# Shaping a minibinder around a helical tyrosine

A tyrosine projects from a helix of the *Streptomyces* purine catabolism regulatory protein, its ring offering a broad nonpolar face and its hydroxyl a hydrogen bond. Here an 83-residue minibinder lays two helices against this site. Structures and outcomes alike are computed rather than measured, with effects on binding judged by a model's score for the interface.

Target sequence, possibly a single domain of the protein: MADLVRSVLVPLQQARGGAQPLLETLTAYFDSGCVAAEAARRLSLSVRAFTYRLERIQHLTGANPADPVHRYTLQTAVIGARLLDWPAKTL

Starting binder: SKREIRREILRAMRELDELIEKVEAGLDEVEILKKNAGDDDAEQIKSLKSILKRQVDILVQNRKNLKKLKKILDEEIAEEENN

Co-folded model of the target and the binder:
């Protein structure tokens, strides 16, 4: 489990605010059924700001959250991170 | 909460099962195309088959990883209920 989080999500730590805001972005996206407008509303973001975060995630991880196959790789890793309490706890 | 995470895992596994079925049906269609197409389209059919097989492999692996996470989570929930 830690290896999956490390390989997929650790690159998010390169973001200016750390990995946590981008992890919250992914969680909202998946909880909304991958509907950007719904996820943006839940995070109190404009759709443009939300979409920019998804682009940042794709650039950092190499996985497109909107791709129906890549999505599950990201979602599995995000669930793993939540169970490990990452990034609050180190891997 | 851990019960909320468990619900998310179950939902994702159901969605993966549905998507795996769709991609596997696509592989069946590629086999039909292979029988009916002659040699003119053989390279394109090989490429499509390769893509669909890789997609199935990725989806199946994610389903396995989610099942593993669910086992860990179920054990943690049981331990908390005993404390």
């Amino acid at each position: 489990m830690a290896d999956l989080v490390r390989s997929v999500l650790v690159p998010l730590q390169q973001a200016r605010g750390g990995a946590q805001p981008l992890l919250e972005t992914l969680t909202a996206y998946f909880d909304s059924g991958c509907v950007a407008a719904e996820a943006a509303r839940r995070l109190s973001l404009s759709v443009r700001a939300f979409t920019y975060r998804l682009e940042r995630i794709q650039h950092l991880t190499g996985a497109n959250p909107a791709d129906p196959v890549h999505r599950y790789t990201l979602q599995t890793a995000v669930i793993g991170a939540r169970l490990l309490d990452w990034p609050a706890k180190t891997l | 909460s851990k019960r909320e995470i468990r619900r998310e895992i179950l939902r994702a596994m159901r969605e993966l099962d549905e998507l795996i079925e769709k991609v596997e049906a696509g592989l069946d269609e590629v086999e039909i195309l292979k029988k009916n197409a002659g040699d003119d389209d053989a390279e394109q059919i090989k490429s499509l088959k390769s893509i669909l097989k890789r997609q199935v492999d990725i989806l199946v692996q994610n389903r396995k990883n989610l099942k593993k996470l669910k086992k860990i989570l179920d054990e943690e929930i049981a331990e908390e209920e005993n404390n």

Residues belong to the binder unless marked as the target's. The tyrosine, target Y72, is met by E15, L16 and L19 from binder helix 1 and N62 from helix 2. Target V69 lies to one side, and a nonpolar patch around target I79 and L83 to the other. Each design is made from the best design so far and compared with it.

## The nonpolar patch at target I79 and L83

The first design combines I5E, I9T, L69F and I72L. I5 rests on target R82 and L83, I9 on target I79, and L69 on target M1, I79, G80 and L83, while I72 grazes target M1. The result is inferior by the score and is set aside. Its placement is too uncertain to read contacts from. Polar residues at 5 and 9 may suit this greasy surface poorly, but the mutations cannot be judged separately.

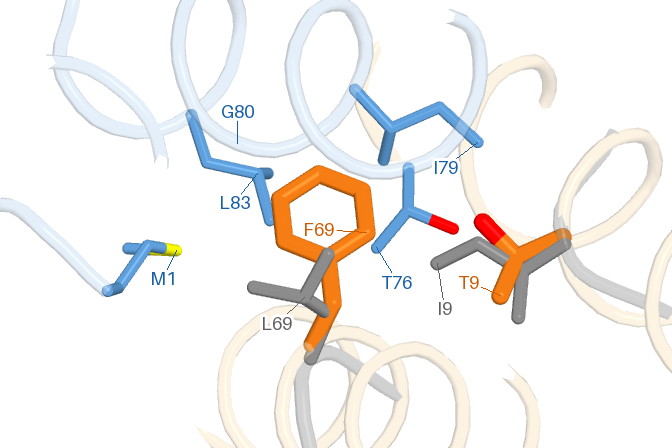
L69F and I9T near target M1, I79, G80 and L83, overlaid on the earlier pose, with old side chains gray, new ones orange and target residues blue. The close-ups each come from a single predicted structure, whose polar contacts are dashed; a bond that most other predictions lack is treated as absent in the text.

I5L and L16I swap isomers at two sites, where I5 meets target R82 and L83 and L16 lies against target Y72. The pair is predicted to boost binding greatly, and this becomes the best design so far. L5 now meets target I79, while I16 stays on the tyrosine. Elsewhere, L19 gains target V69, I58 gains target H70 and I72 gains target L83, which L69 releases. Moving a side-chain branch probably lets the helices settle more snugly, though neither mutation can claim the gain alone.

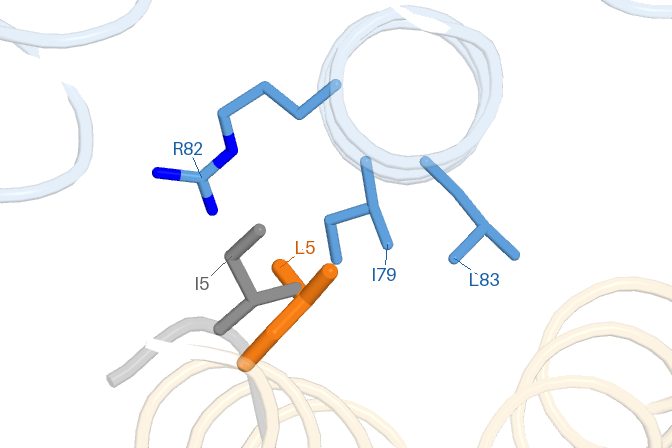
I5L beside target I79, R82 and L83.

## The charged rim and its nonpolar neighbors

Next come L5M, E8A, E15G and I16V. L5 touches target I79 and I16 target Y72. E8 forms a salt bridge with target R82, close to the like-charged target D31. E15 pairs with target R71, and both leans on and hydrogen-bonds to target Y72. By the score, this design is far inferior. It has no dependable pose, plausibly because both salt bridges become impossible and glycine loosens the helix.

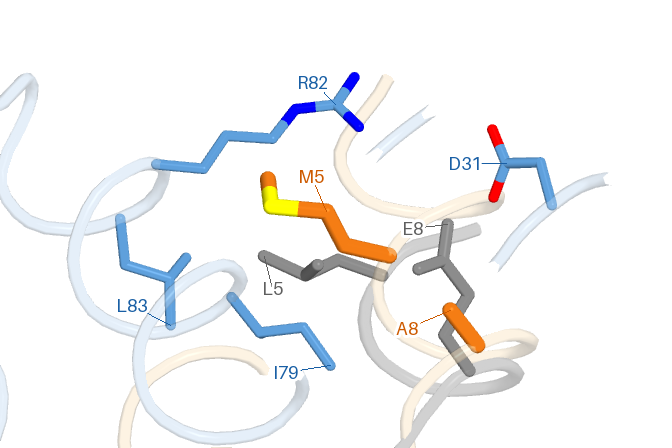
L5M and E8A with target D31, I79, R82 and L83.

E8M and E15F replace only the glutamates that pair with target R82 and R71. Binding is predicted to weaken sharply. The model cannot place this binder with confidence. Nonpolar bulk apparently fails to replace at least one of these charges.

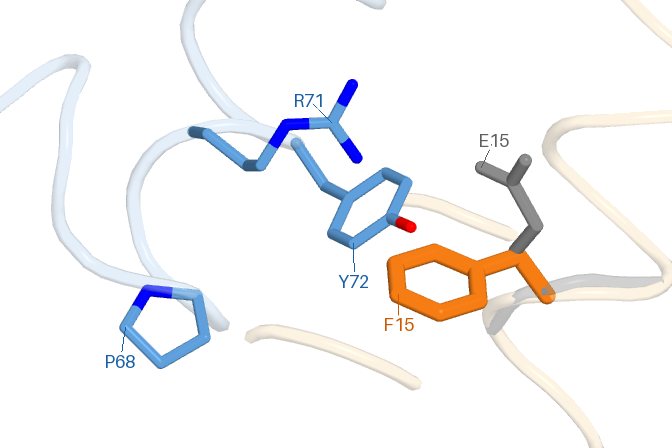
E15F near target P68, R71 and Y72, superimposed on the earlier pose.

Another design carries E15D, L59I, L66M and L69R. E15 holds target R71 and Y72, L59 covers target V69, L66 covers target T76, and L69 sits on target M1, I79 and G80. The combination is predicted to diminish binding greatly. No reliable arrangement emerges. Aspartate keeps the charge but may lack the reach, and arginine brings a charge to a nonpolar patch.

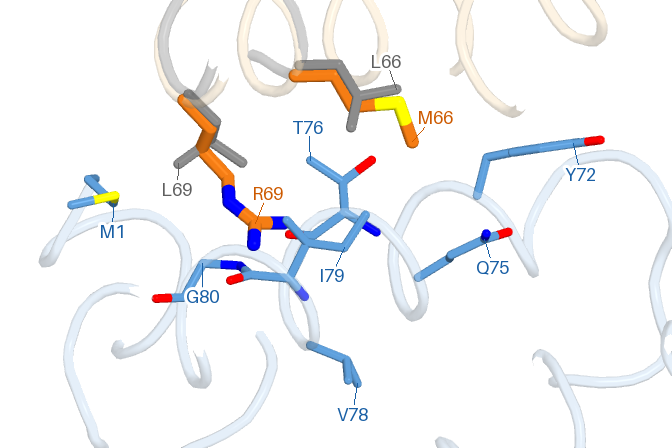
L69R and L66M on the earlier pose, among target M1, Y72, T76, I79 and G80.

## Helix 2 along the target surface

N65A shortens a residue that rests on target L4, and E76K reverses the charge of one that brushes target L83. The design is inferior by the score. A65 only skims target M1, L4 and T76, while K76 settles against target L83. Lost packing at 65 or the charge reversal could be responsible.

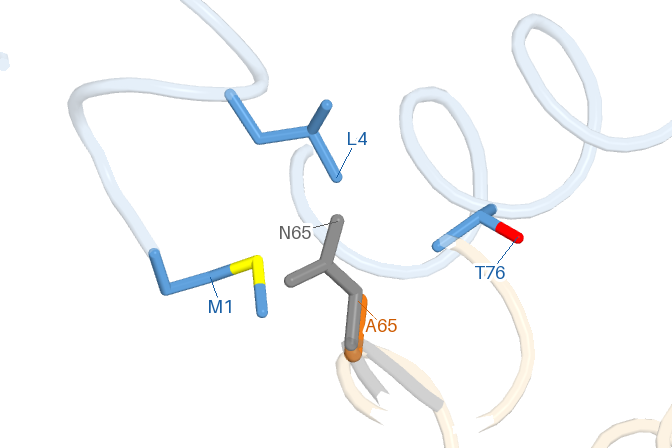
N65A near target M1, L4 and T76.

L5D, E8Y, L66W and E76Y introduce an acid and three aromatic rings. Beforehand, L5 meets target I79, E8 pairs with target R82, L66 covers target T76 and E76 grazes target L83. A large weakening of binding is predicted.

The new contacts look attractive. D5 forms a salt bridge with target R82, and Y76 lies on target L83. W66 spreads over target Y72, Q75, T76 and I79, hydrogen-bonding to the tyrosine's backbone and to the threonine. However, Y8 finds no lasting partner, I9 leaves target I79, E15 stops leaning on target Y72 and L19 leaves target V69. The bulky tryptophan may lever helix 1 out of place, a reminder that local gains can cost contacts elsewhere.

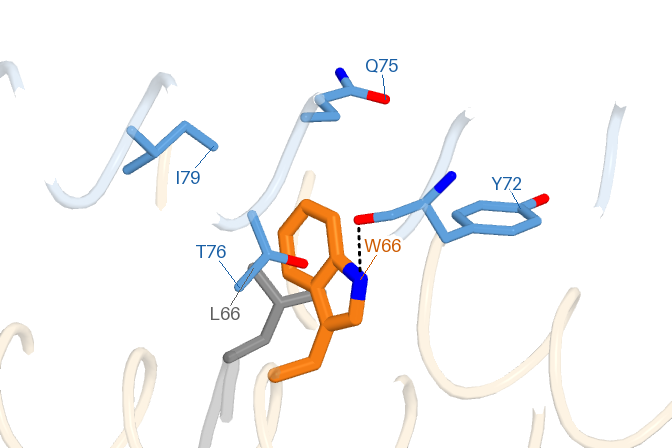
L66W among target Y72, Q75, T76 and I79.

I58T is then paired with E76K. I58 spans target V69 and H70, and E76 lightly touches target L83. This design proves far inferior by the score. T58 keeps only target V69, and K76 just brushes target L83. L19 and I72 lose contacts, while E8 and L69 gain some. These shifts explain so large a drop poorly, although E76K has now appeared in two losing designs.

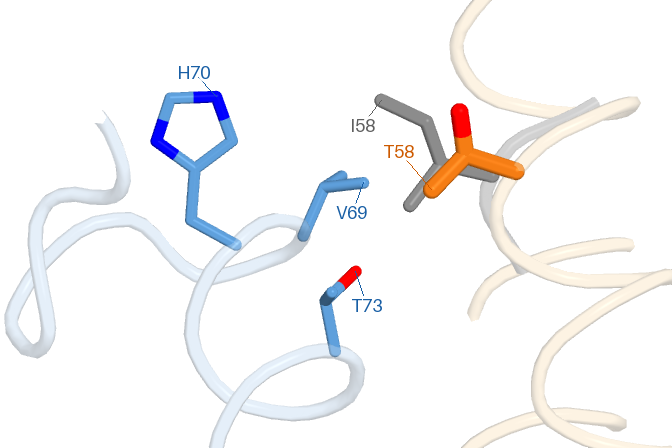
I58T with target V69, H70 and T73.

L69T and I72V shrink the residues over target M1, where L69 also reaches target I79 and G80, and I72 reaches target L83. Predicted binding is much diminished. The pose becomes uncertain, perhaps because shorter side chains leave the patch uncovered.

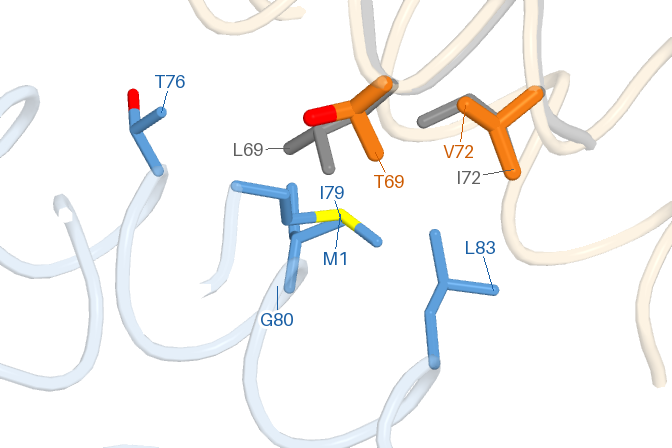
L69T and I72V facing target M1, T76, I79, G80 and L83.

I72V returns with E8L, L73I and E76M. E8 pairs with target R82, I72 lies on target M1 and L83, and L73 and E76 skim target L83. The score is essentially unchanged, so the best design so far stays. V72 keeps its partners, and I73 and M76 press on target L83. L8 only grazes target I79 and R82, while L5 loses target I79 and I58 loses target H70.

Valine at 72 can thus be tolerated, which points to L69T in the previous loss. The E8 salt bridge also seems dispensable here, though new packing may mask its cost.

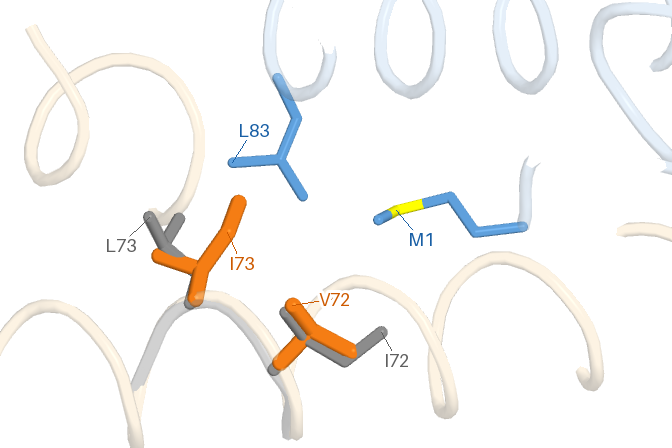
I72V and L73I beside target M1 and L83.

## The stretch from target Y72 to G80

The next mutations are D57K, N62P, K68S and L69F. D57 and K68 have no lasting target partners. N62 touches target Y72 and T73, hydrogen-bonding to the latter, and L69 covers target M1, I79 and G80. Together they are predicted to strengthen binding, and all four pass into the new best design so far.

F69 extends across target M1, L4, T76, G80 and L83, while I72 loosens its hold there. Because target G80 has no side chain, it plausibly leaves room for a ring. P62 gives up the hydrogen bond and nestles against target Y72 and T76, although proline usually strains a helix. K57 and S68 stay clear of the target. No mutation is isolated, and L69F also appeared in the unsuccessful first design, so its company appears to matter.

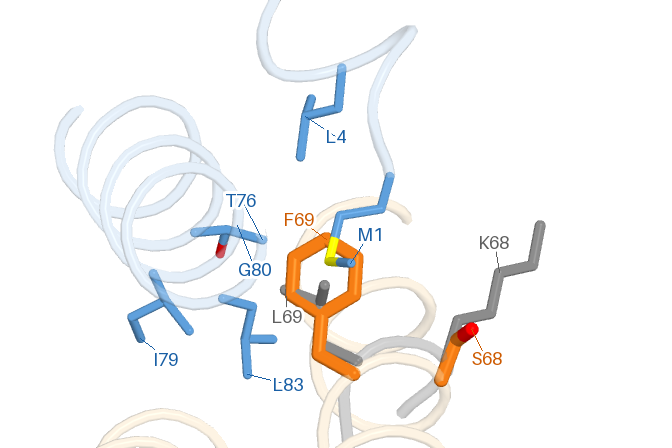
L69F and K68S, shown with target M1, L4, T76, I79, G80 and L83.

N65I and F69Q alter a light contact with target L4 and T76 and the ring over target G80. The design is far inferior by the score. It lacks a trustworthy pose. Glutamine is probably too polar and flexible to replace the ring, though I65 may contribute.

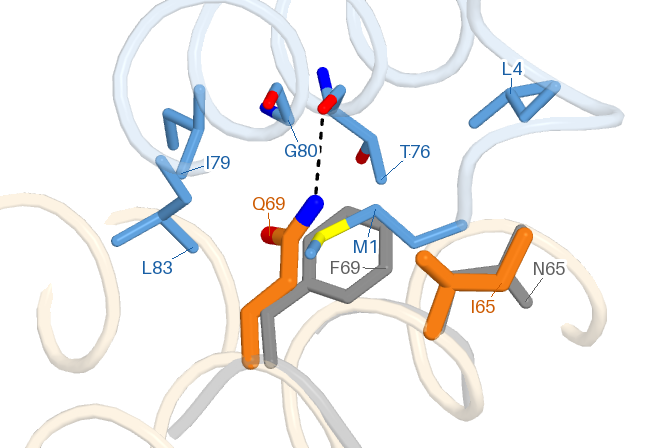
F69Q and N65I near target M1, L4, T76, G80 and L83.

## Around target V69, Y72 and L83

L59K accompanies I72L. L59 lies across target V69 and Y72, while I72 now only skims target M1. The model predicts much weaker binding. With no firm pose to inspect, the likelier cause is the lysine, whose charge would be costly to bury.

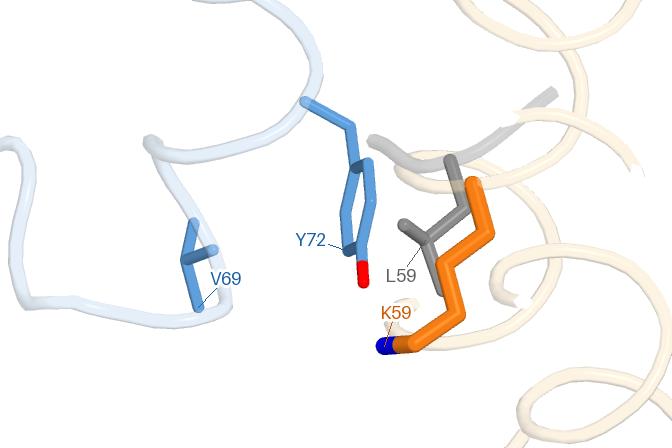
L59K beside target V69 and Y72.

A12R, E15K, I16M and L73G follow. A12 grazes target Y72 and Q75, E15 holds target R71 and Y72, I16 rests on that tyrosine, and L73 rests on target L83. These changes are predicted to diminish binding sharply. The binder's position is unresolved. K15 would face the like-charged target R71, and glycine removes the side chain that covered target L83.

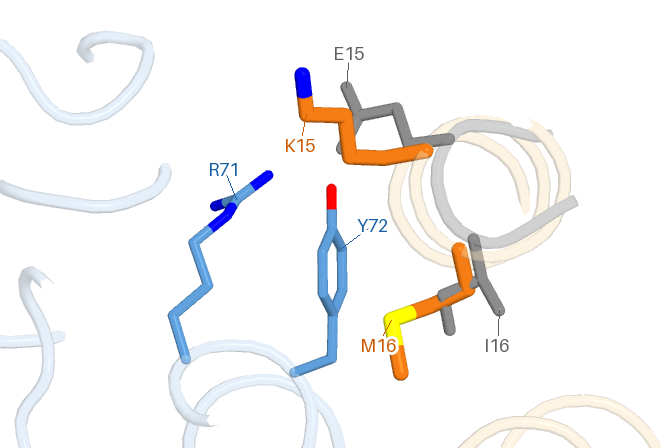
E15K and I16M by target R71 and Y72, laid over the earlier pose.

L59N and L73Y replace the leucine on target V69 and Y72 and the one on target L83. By the score, the outcome is far inferior. Contacts cannot be assigned reliably. Like lysine, asparagine may be too polar for position 59, and tyrosine could crowd position 73.

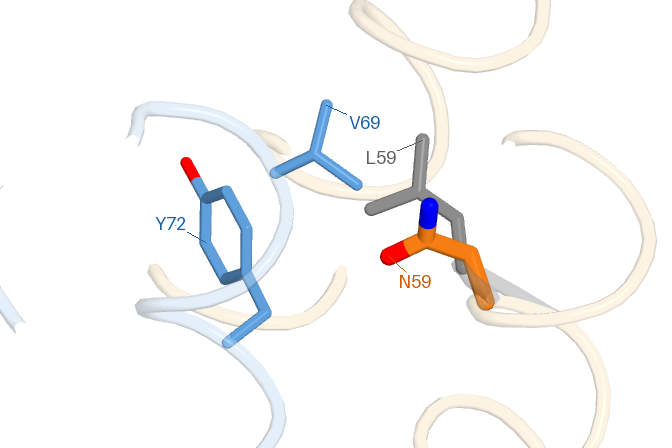
L59N near target V69 and Y72, placed on the earlier pose.

P62S, F69V, I72V and L73F rework helix 2. P62 meets target Y72 and T76, F69 covers the surface around target G80, I72 brushes target M1 and L73 meets target L83. Binding is predicted to weaken greatly. Again no convincing pose appears. Valine may be too short at 69, and a ring at 73 evidently does not compensate in this combination.

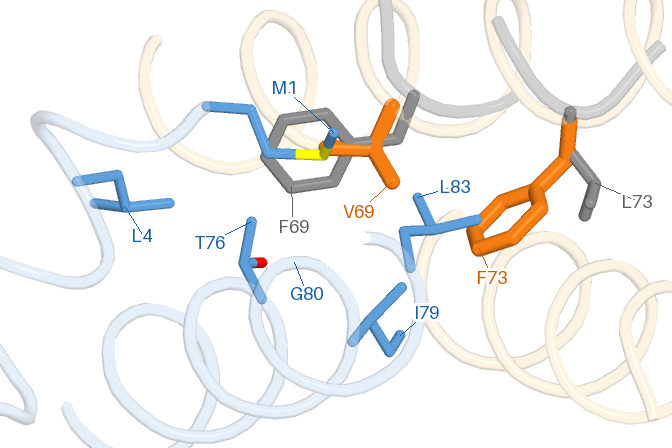
F69V and L73F over the earlier pose, with target M1, L4, T76, G80 and L83.

I58T now appears with K71E. I58 spans target V69 and H70, while K71 has no steady partner. Predicted binding holds about level, and the mutations are not kept. T58 retains only target V69, and E71 stays off the target. This adds suspicion to E76K in the earlier I58T design, although the surrounding sequence has since changed.

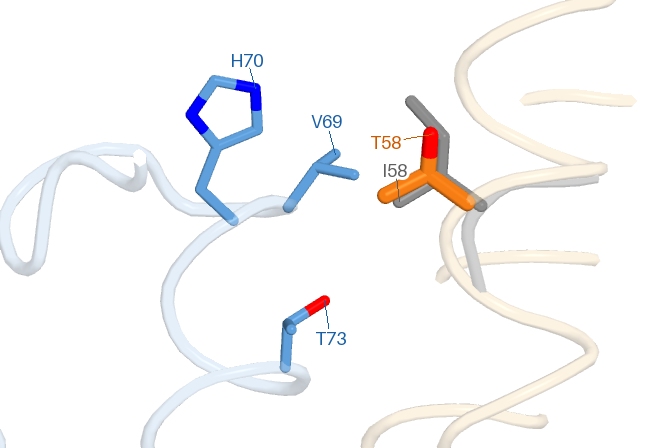
I58T against target V69, H70 and T73.

## The whole interface

The best design overall carries I5L, L16I, D57K, N62P, K68S and L69F. It is far superior to the start by the score, and its interface is predicted with confidence.

Final binder: SKRELRREILRAMREIDELIEKVEAGLDEVEILKKNAGDDDAEQIKSLKSILKRQVKILVQPRKNLKSFKKILDEEIAEEENN

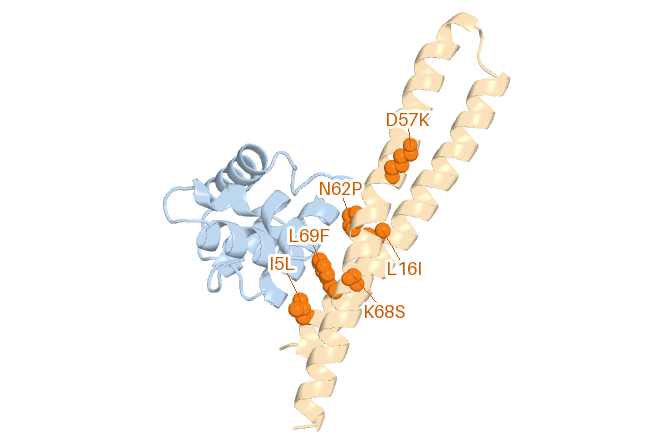
The final complex, with the target pale blue, the binder pale orange and side chains that differ from the start as orange spheres.

The predictions favor a continuous nonpolar face, though most mutations were assessed in groups. I16, L59 and P62 surround target Y72, while L19, Q55, I58 and L59 enclose target V69. Medium aliphatic side chains suit positions 5 and 9 near target I79, position 66 on target T76 and position 73 on target L83. Position 69 appears to need a large hydrophobic residue, with phenylalanine over target G80 in the best design.

At the rim, the predictions favor glutamate at 15, which engages both target R71 and Y72; every design that replaces it fares far worse. Positions 8, 58 and 72 allow some variation. They disfavor designs with polar or charged residues at 5, 9, 59 or 69, short side chains at 69, tryptophan at 66, glycine or rings at 73, and lysine at 76.